# Reading an antibody interface on a Lokivirus putative head-tail joining protein

The surface covered by this antibody Fv consists of strands and neighbouring loops, with charged side chains lying beside exposed hydrophobic ones. It belongs to a putative head-tail joining protein from Lokivirus.

Target sequence: MGQFDRLRNTATRLITKYGEKVRYINVQDGEEVDGKEWERTEPTKTEHIVPVVFLPNKSSIEQLFQMMQNGNVQTGNEVAYVPTLNFTPSLKDIIIRSDGVERRIKAISPIRPNGDAVVVYKMDIQE

Starting design: VH: QVQLQQPGAELVKPGASVKLSCKASGYTFTSDDIHWVKQRPGRGLEWIGRINPSSGNTAYNEKFKSKATLQVDKPSSTAYMQLSSLTSEDSAVYYCARYVITSKYATLYWGQGTTLTVSS VL: QAVVTQESALTTSPGETVTLTCRSSTGAVTTDYSPNWVQEKPDHLFTGLIGGMGDRAPGVPARFSGSLIGDKAALTITGGQTEDEAIYFCALSYPGRFVFGGGTKLTVL

Modelled complex:
Amino acid sequence: MGQFDRLRNTATRLITKYGEKVRYINVQDGEEVDGKEWERTEPTKTEHIVPVVFLPNKSSIEQLFQMMQNGNVQTGNEVAYVPTLNFTPSLKDIIIRSDGVERRIKAISPIRPNGDAVVVYKMDIQE
Amino acid sequence: QVQLQQPGAELVKPGASVKLSCKASGYTFTSDDIHWVKQRPGRGLEWIGRINPSSGNTAYNEKFKSKATLQVDKPSSTAYMQLSSLTSEDSAVYYCARYVITSKYATLYWGQGTTLTVSS
Amino acid sequence: QAVVTQESALTTSPGETVTLTCRSSTGAVTTDYSPNWVQEKPDHLFTGLIGGMGDRAPGVPARFSGSLIGDKAALTITGGQTEDEAIYFCALSYPGRFVFGGGTKLTVL
Repeated sequence: MGQFDRLRNTATRLITKYGEKVRYINVQDGEEVDGKEWERTEPTKTEHIVPVVFLPNKSSIEQLFQMMQNGNVQTGNEVAYVPTLNFTPSLKDIIIRSDGVERRIKAISPIRPNGDAVVVYKMDIQE
Repeated sequence: QVQLQQPGAELVKPGASVKLSCKASGYTFTSDDIHWVKQRPGRGLEWIGRINPSSGNTAYNEKFKSKATLQVDKPSSTAYMQLSSLTSEDSAVYYCARYVITSKYATLYWGQGTTLTVSS
Repeated sequence: QAVVTQESALTTSPGETVTLTCRSSTGAVTTDYSPNWVQEKPDHLFTGLIGGMGDRAPGVPARFSGSLIGDKAALTITGGQTEDEAIYFCALSYPGRFVFGGGTKLTVL
């Protein structure tokens, strides 16, 4: 186990403890049809329950951990911290919070302390 | 209404292969993955694999990767599962199921199953 | 490989509330899997009931609800009916596959 496996496990544990459970629809991009680069196959979709910490815009990962260590997590609706899971996030993924409203992902920023291993995903959420 | 139609029964000899069909109707065949499930009495349900009808991409339960082959025929809107080297352990009911995921719900829509009997 | 565990059998009475549970050997359901609940009635009649975070499939009666309780998925039948006598399977899904539980035989007396 490398040092970043431990960091990843810690991020997952804290987000699981303090996060909101959401319905997460993973939408894998379609593939190009052989000989028809203008045409794509339909995506495979999978459904997951994912713990997510939602924060106001401009929150950093350091601020996230500080809030969780203090037990005083102030939620928001502009940034989502999503643990690494057994799938790779896509911009076509859909997050449904407890209000039943779809959230679209504007950007996904993998957090890589040393440039190699992803520890957590930061996602910019629209609406 | 039944969207996936399967033959009721198949009788085959040990050592042979069989190709079980699952004909879709009433929806766009390529829009949702087709899953295959095995049921034996008292043994619950075993997931065999799934196929994306649009791309042909498959995933298999490791237990079945050398037994089952999933295919589709888009023009006929039909999914197929071929089972090879049949033994009495392959005698079971086999279901196809359409896995629908929307923002409002997710569910499996099941065919009525094909009873496969492997008998000398 | 993950093992999905369900009660083998439960008994209830008409009008009573009963809860079926579903647990994974690999960890809490909320981090690895999305639960799907399926009902089997006689002659191999399978009906999808509940997915994700308790989202009910179209046409499923409102007495069926799904939830997460601790590290388990739960199916609650509020005010059970005699017609609810069936086998209930939990299926946990994640990228590219399902793992089914052994099923819970619900008897309504």

All structures and outcomes here come from computation, not experiment. Binder residues carry VH or VL and are numbered sequentially along each chain; unprefixed residues belong to the target.

Initially, CDR-H2 meets E31, T41, E42 and T44, CDR-H3 reaches R23, I25 and E102, and VL covers E47, H48 and I49. Each variant is compared with the parent, the best design so far.

## VH N52→L and VL Y94→S

This variant is predicted to perform far worse than the parent. In CDR-H2, VH N52 hydrogen-bonds to T44 and the E42 backbone, which a leucine side chain cannot do, while VL Y94 in CDR-L3 only grazes N86. The variant has no reliable pose, so the lost bonds are only a plausible cause.

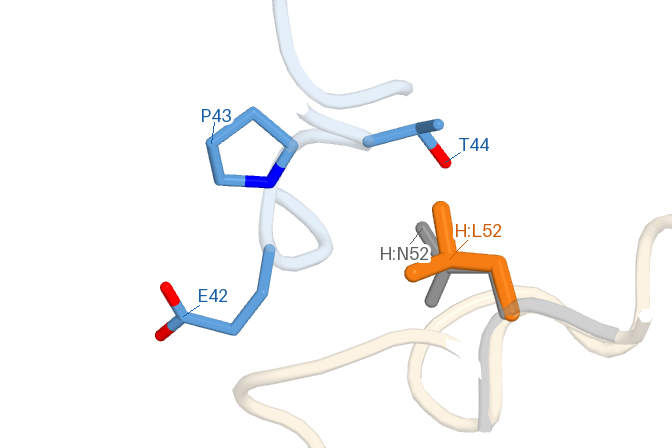
VH N52→L near E42, P43 and T44, overlaid on the parent's pose, with the old side chain gray, the new one orange and target residues blue. Each close-up shows one of several predicted models, with close polar atoms joined by dashes; the text counts only contacts that most of the models share.

## VH S54→N and VH N57→R

These CDR-H2 mutations greatly hurt predicted binding. In the parent, VH S54 rests against T41 and E42 and bonds to the E42 backbone, and VH N57 bonds to E31. Arginine might seem suited to a glutamate, but both replacements are larger and may crowd the loop. The variant cannot be placed with confidence.

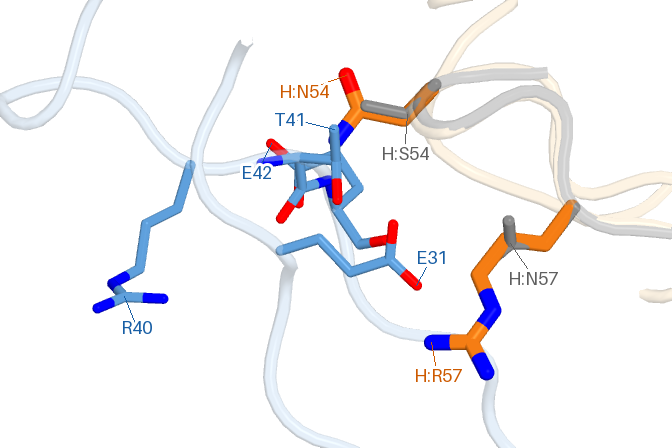
VH S54→N and VH N57→R on the parent's pose, with E31, R40, T41 and E42.

## VH Y99→I and VL Y33→F

Predicted binding goes down sharply. VH Y99 in CDR-H3 and VL Y33 in CDR-L1 merely brush E47 and I49, respectively. Both mutations remove a hydroxyl, and no dependable pose emerges, but such faint contacts do not explain the loss.

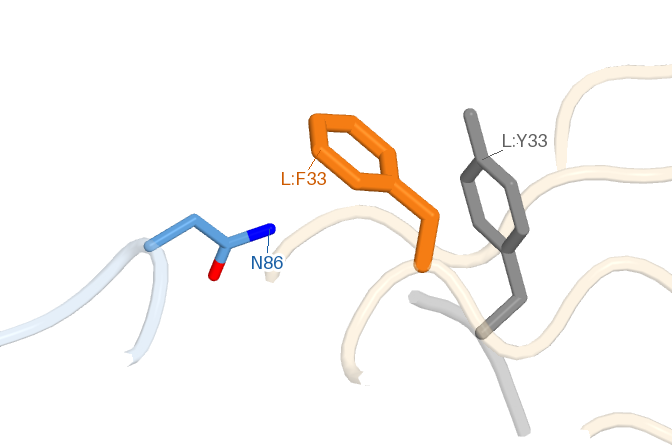
VL Y33→F, shown with N86.

## VH Y105→T and VL G52→F

With these mutations, modelled affinity falls steeply. Both parent residues hydrogen-bond through their backbones, VH Y105 in CDR-H3 to R23 and VL G52 in CDR-L2 to E47. A phenyl ring may not fit where glycine sits so close, though the variant's pose is too uncertain to confirm this.

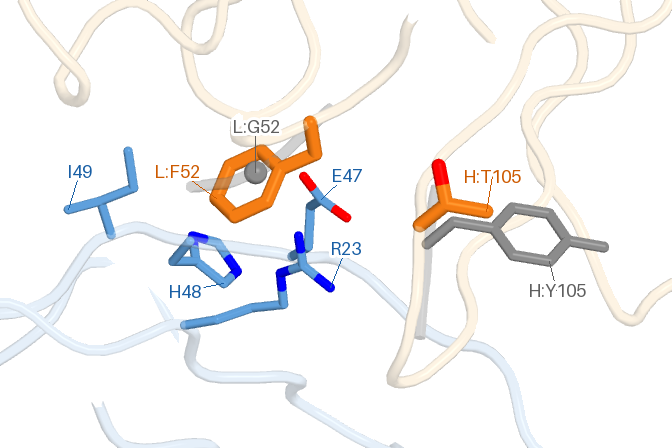
VH Y105→T and VL G52→F beside R23, E47, H48 and I49.

## VL Y33→H and VL S93→G

The variant performs worse than the parent in the prediction. VL Y33 grazes I49, and VL S93 in CDR-L3 grazes E47. Altered loop shape could matter, but with no trustworthy pose the cause stays open.

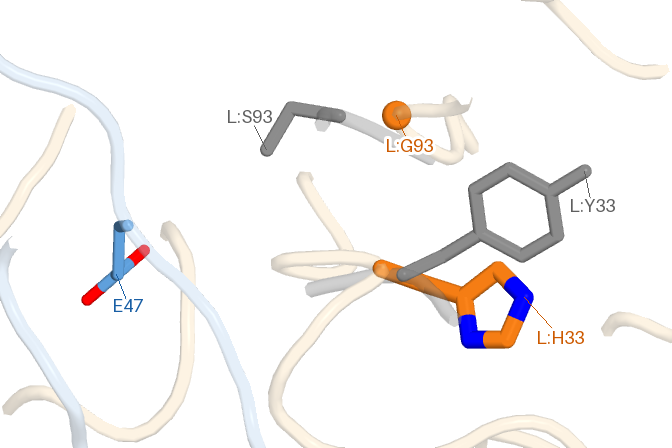
VL Y33→H and VL S93→G near E47, overlaid on the parent's pose.

## VL P35→V and VL G96→N

This pair helps predicted binding and is carried forward. VL P35 in CDR-L1 packs against I49 and VL G96 in CDR-L3 brushes T46, yet neither replacement keeps a steady contact.

Instead the pose shifts. VL S34 gains packing against I49, VH S54 trades its packing on T41 and E42 for a hydrogen bond to T41, and VH N52 loses its bond to the E42 backbone. Replacing proline and glycine changes backbone freedom, so the benefit may be indirect.

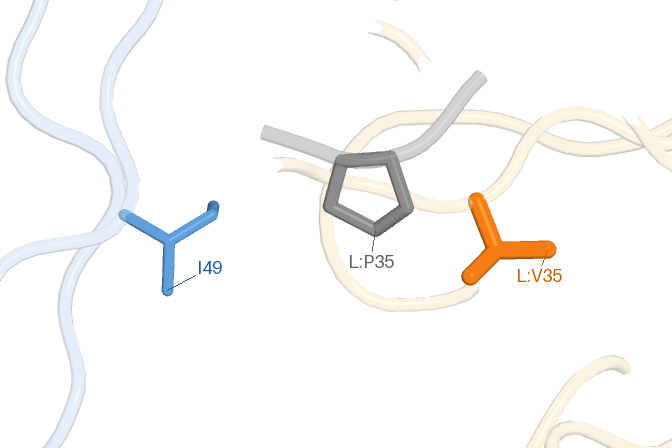
VL P35→V, shown with I49.

## VH I101→S and VL D55→Y

Modelled binding drops a long way, and no convincing pose remains. In the parent, VH I101 in CDR-H3 lies against I25, T46 and E47 and bonds through its backbone to K45, while VL D55 in CDR-L2 forms a salt bridge with R23. Serine removes hydrophobic bulk and tyrosine removes charge; either could be costly.

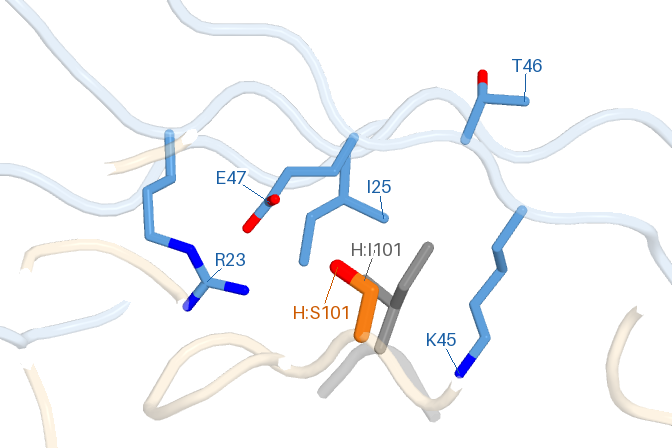
VH I101→S on the parent's pose, among R23, I25, K45, T46 and E47.

## VH A106→S and VL T30→A

Predicted affinity rises, and this variant becomes the parent. VH A106 in CDR-H3 only skims R23 and E47, whereas serine hydrogen-bonds to E47, and VH Y99 now does too. VL position 30 in CDR-L1 has no steady contact before or after. Hydroxyls partnering the carboxylate offer a likely explanation, although neither mutation is tested alone.

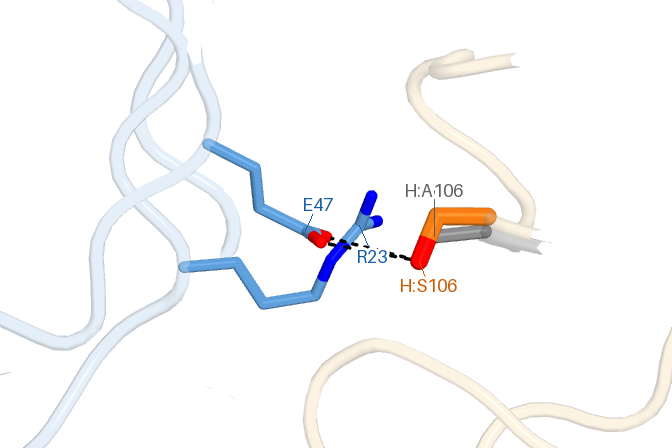
VH A106→S beside R23 and E47.

## VH S103→T and VH K104→R

This CDR-H3 variant is predicted to perform on par with the parent and is not kept. Like serine, VH T103 bonds to E102, packs against I96 and E102, and reaches R23 through its backbone. With its extra methyl it also touches I94, and elsewhere VH S55 gains packing on T41. VH position 104 grazes R23 with either basic side chain.

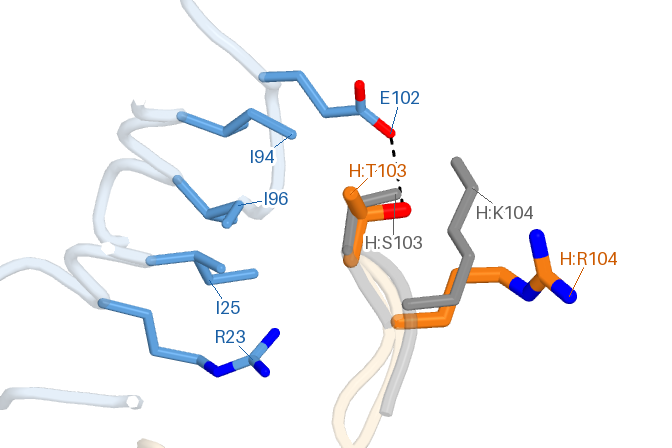
VH S103→T and VH K104→R with R23, I25, I94, I96 and E102.

## VH S103→H and VL D55→Y

These mutations severely hurt computed binding. VH H103 keeps the backbone bond to R23 and packing on E102, but loses the E102 hydrogen bond and the I96 contact. VL Y55 leans on R23 in place of the salt bridge. Both variants containing this tyrosine fare badly, but each also alters CDR-H3, so the blame cannot be divided.

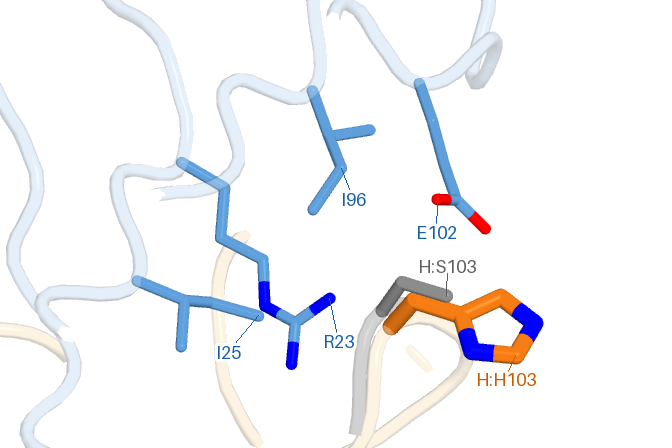
VH S103→H among R23, I25, I96 and E102.

## VH S103→T and VL D32→G

Predicted binding goes up, and both mutations are kept. VH T103 retains the bonds to R23 and E102 and packs against I94 instead of I96. In CDR-L1, VL D32 only grazes I49, but glycine forms a backbone hydrogen bond to H48 and a backbone-to-backbone bond with I49. Contacts also appear from VH S55 to T41, VH N57 to E31 and VH Y105 to R23.

Since the same threonine brings no gain alongside VH K104→R, glycine is the likelier contributor, perhaps by letting the loop settle against the strand.

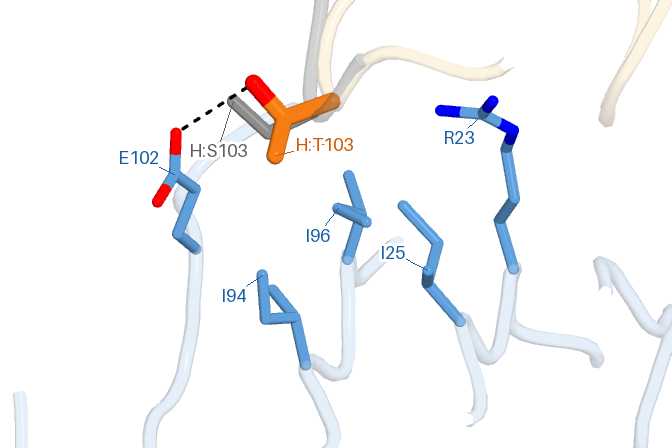
VH S103→T with R23, I25, I94, I96 and E102.

## VH S54→E and VH S55→F

Expected affinity falls. VH E54 packs against T41 and E42 but lacks serine's bond to the E42 backbone, and brings negative charge to an acidic loop. VH F55 extends the T41 contact to G30 and V33, while VH N57 loses its bond to E31. The added packing apparently cannot repay the lost hydrogen bonds.

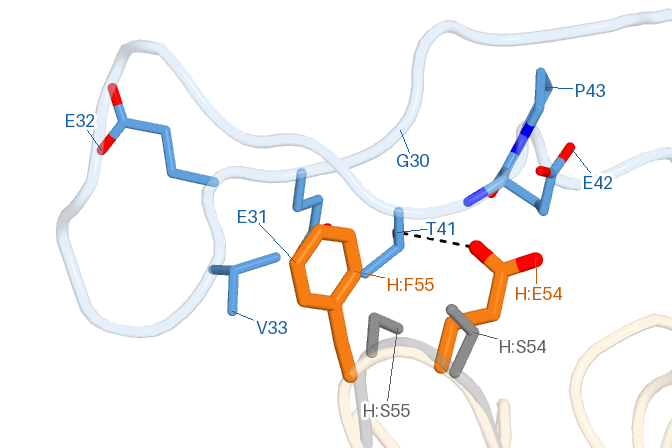
VH S54→E and VH S55→F beside G30, E31, E32, V33, T41, E42 and P43.

## VH T103→E and VL G52→R

In the prediction, this variant performs far worse than the parent and has no credible pose. Glutamate replaces the hydroxyl bonded to E102 with a like charge. Arginine adds bulk and positive charge where VL G52 skims R23, E47 and I49. Repulsion and crowding are both possible.

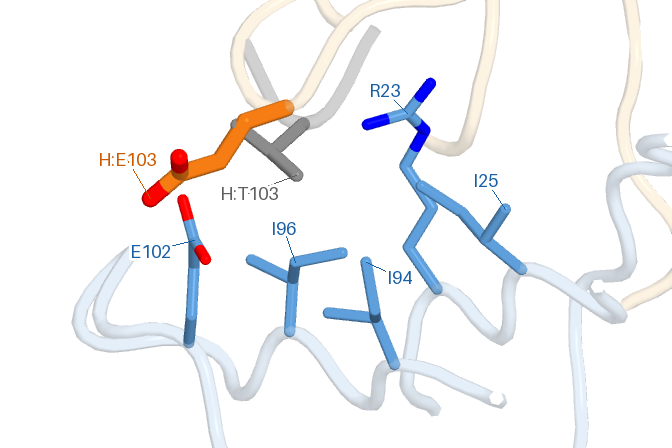
VH T103→E overlaid on the parent's pose, with R23, I25, I94, I96 and E102.

## VH T30→P and VH Y105→W

This pair is neutral for predicted binding, so the parent stays. VH position 30 in CDR-H1 brushes E42 before and after. VH W105 keeps tyrosine's bond to R23, which uses the backbone and so can plausibly survive an exchange of aromatic rings.

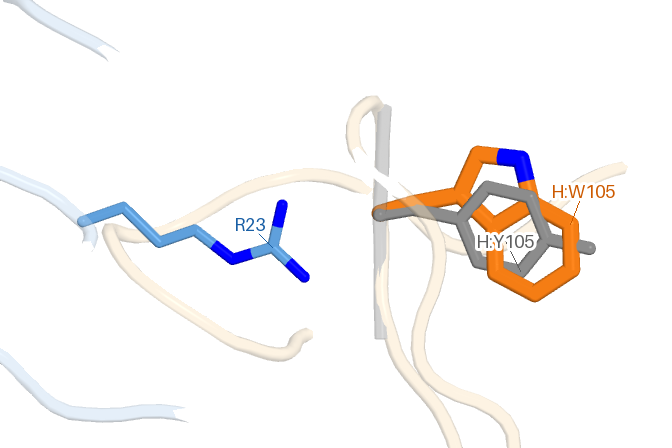
VH Y105→W beside R23.

## VH S54→H and VL Y33→D

Computed binding goes down heavily. VH H54 leaves E42, packs against G30, E31 and T44, and bonds to T41 and the E31 backbone. VL D33 merely grazes I49, losing tyrosine's backbone pairing.

VH T28 gains E42, VH T103 gains I96 and VL D55 regains its salt bridge with R23. However, VH S55 loses T41, VH N57 loses E31 and VH Y105 loses R23. The new contacts seem a poor substitute for the parent's arrangement.

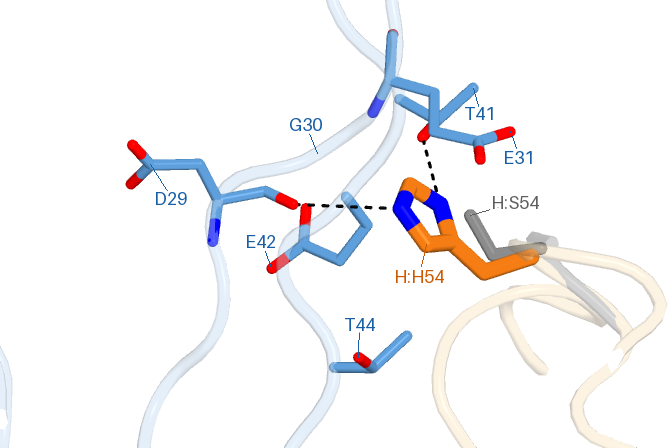
VH S54→H with D29, G30, E31, T41, E42 and T44, the parent overlaid on the new pose.

## VH T102→H and VL S34→E

Here predicted affinity falls greatly, and the variant cannot be positioned reliably. VH T102 in CDR-H3 bonds to R23 through its backbone, and VL S34 in CDR-L1 rests against E47. Glutamate there may repel E47, while the larger histidine may disturb CDR-H3.

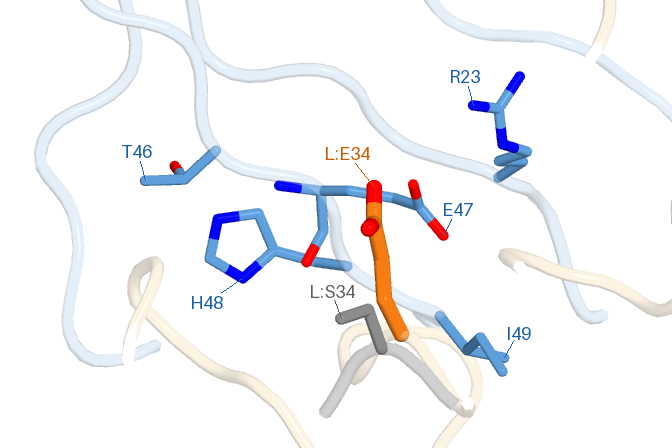
VL S34→E on the parent's pose, with R23, T46, E47, H48 and I49.

## The best design

The best design carries VH S103→T and A106→S with VL T30→A, D32→G, P35→V and G96→N. It is predicted to bind far better than the start, with moderate confidence in the interface.

Final design: VH: QVQLQQPGAELVKPGASVKLSCKASGYTFTSDDIHWVKQRPGRGLEWIGRINPSSGNTAYNEKFKSKATLQVDKPSSTAYMQLSSLTSEDSAVYYCARYVITTKYSTLYWGQGTTLTVSS VL: QAVVTQESALTTSPGETVTLTCRSSTGAVATGYSVNWVQEKPDHLFTGLIGGMGDRAPGVPARFSGSLIGDKAALTITGGQTEDEAIYFCALSYPNRFVFGGGTKLTVL

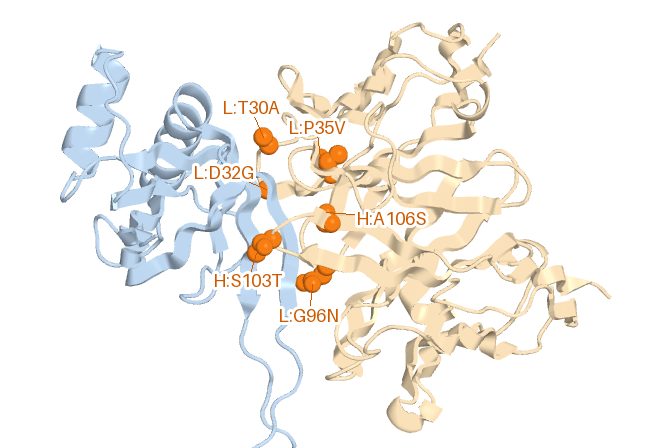
The final complex, with the target pale blue, the binder pale orange and side chains that differ from the start as orange spheres.

## What this target wants

The predictions favor a CDR-H3 whose backbone meets R23 at VH positions 102, 103 and 105. They favor hydrophobic VH I101 over I25 and T46, serine or threonine at VH 103 for E102, and serine at VH 106 for E47. Either tyrosine or tryptophan serves at VH 105.

Along H48 and I49, they favor backbone bonds from VL G32 and Y33, with VL A30, M53 and framework L68 packing against K21 and I49, and VL Y94 and P95 against N86. In CDR-H2, they favor small polar residues: VH S54, S55 and N57 facing E42, T41 and E31.

They disfavor acids beside E42, E47 or E102, bulk at VH 54 or VL 52, and replacing VL Y33 or D55. Because every variant pairs two mutations, these position-by-position preferences remain inferences.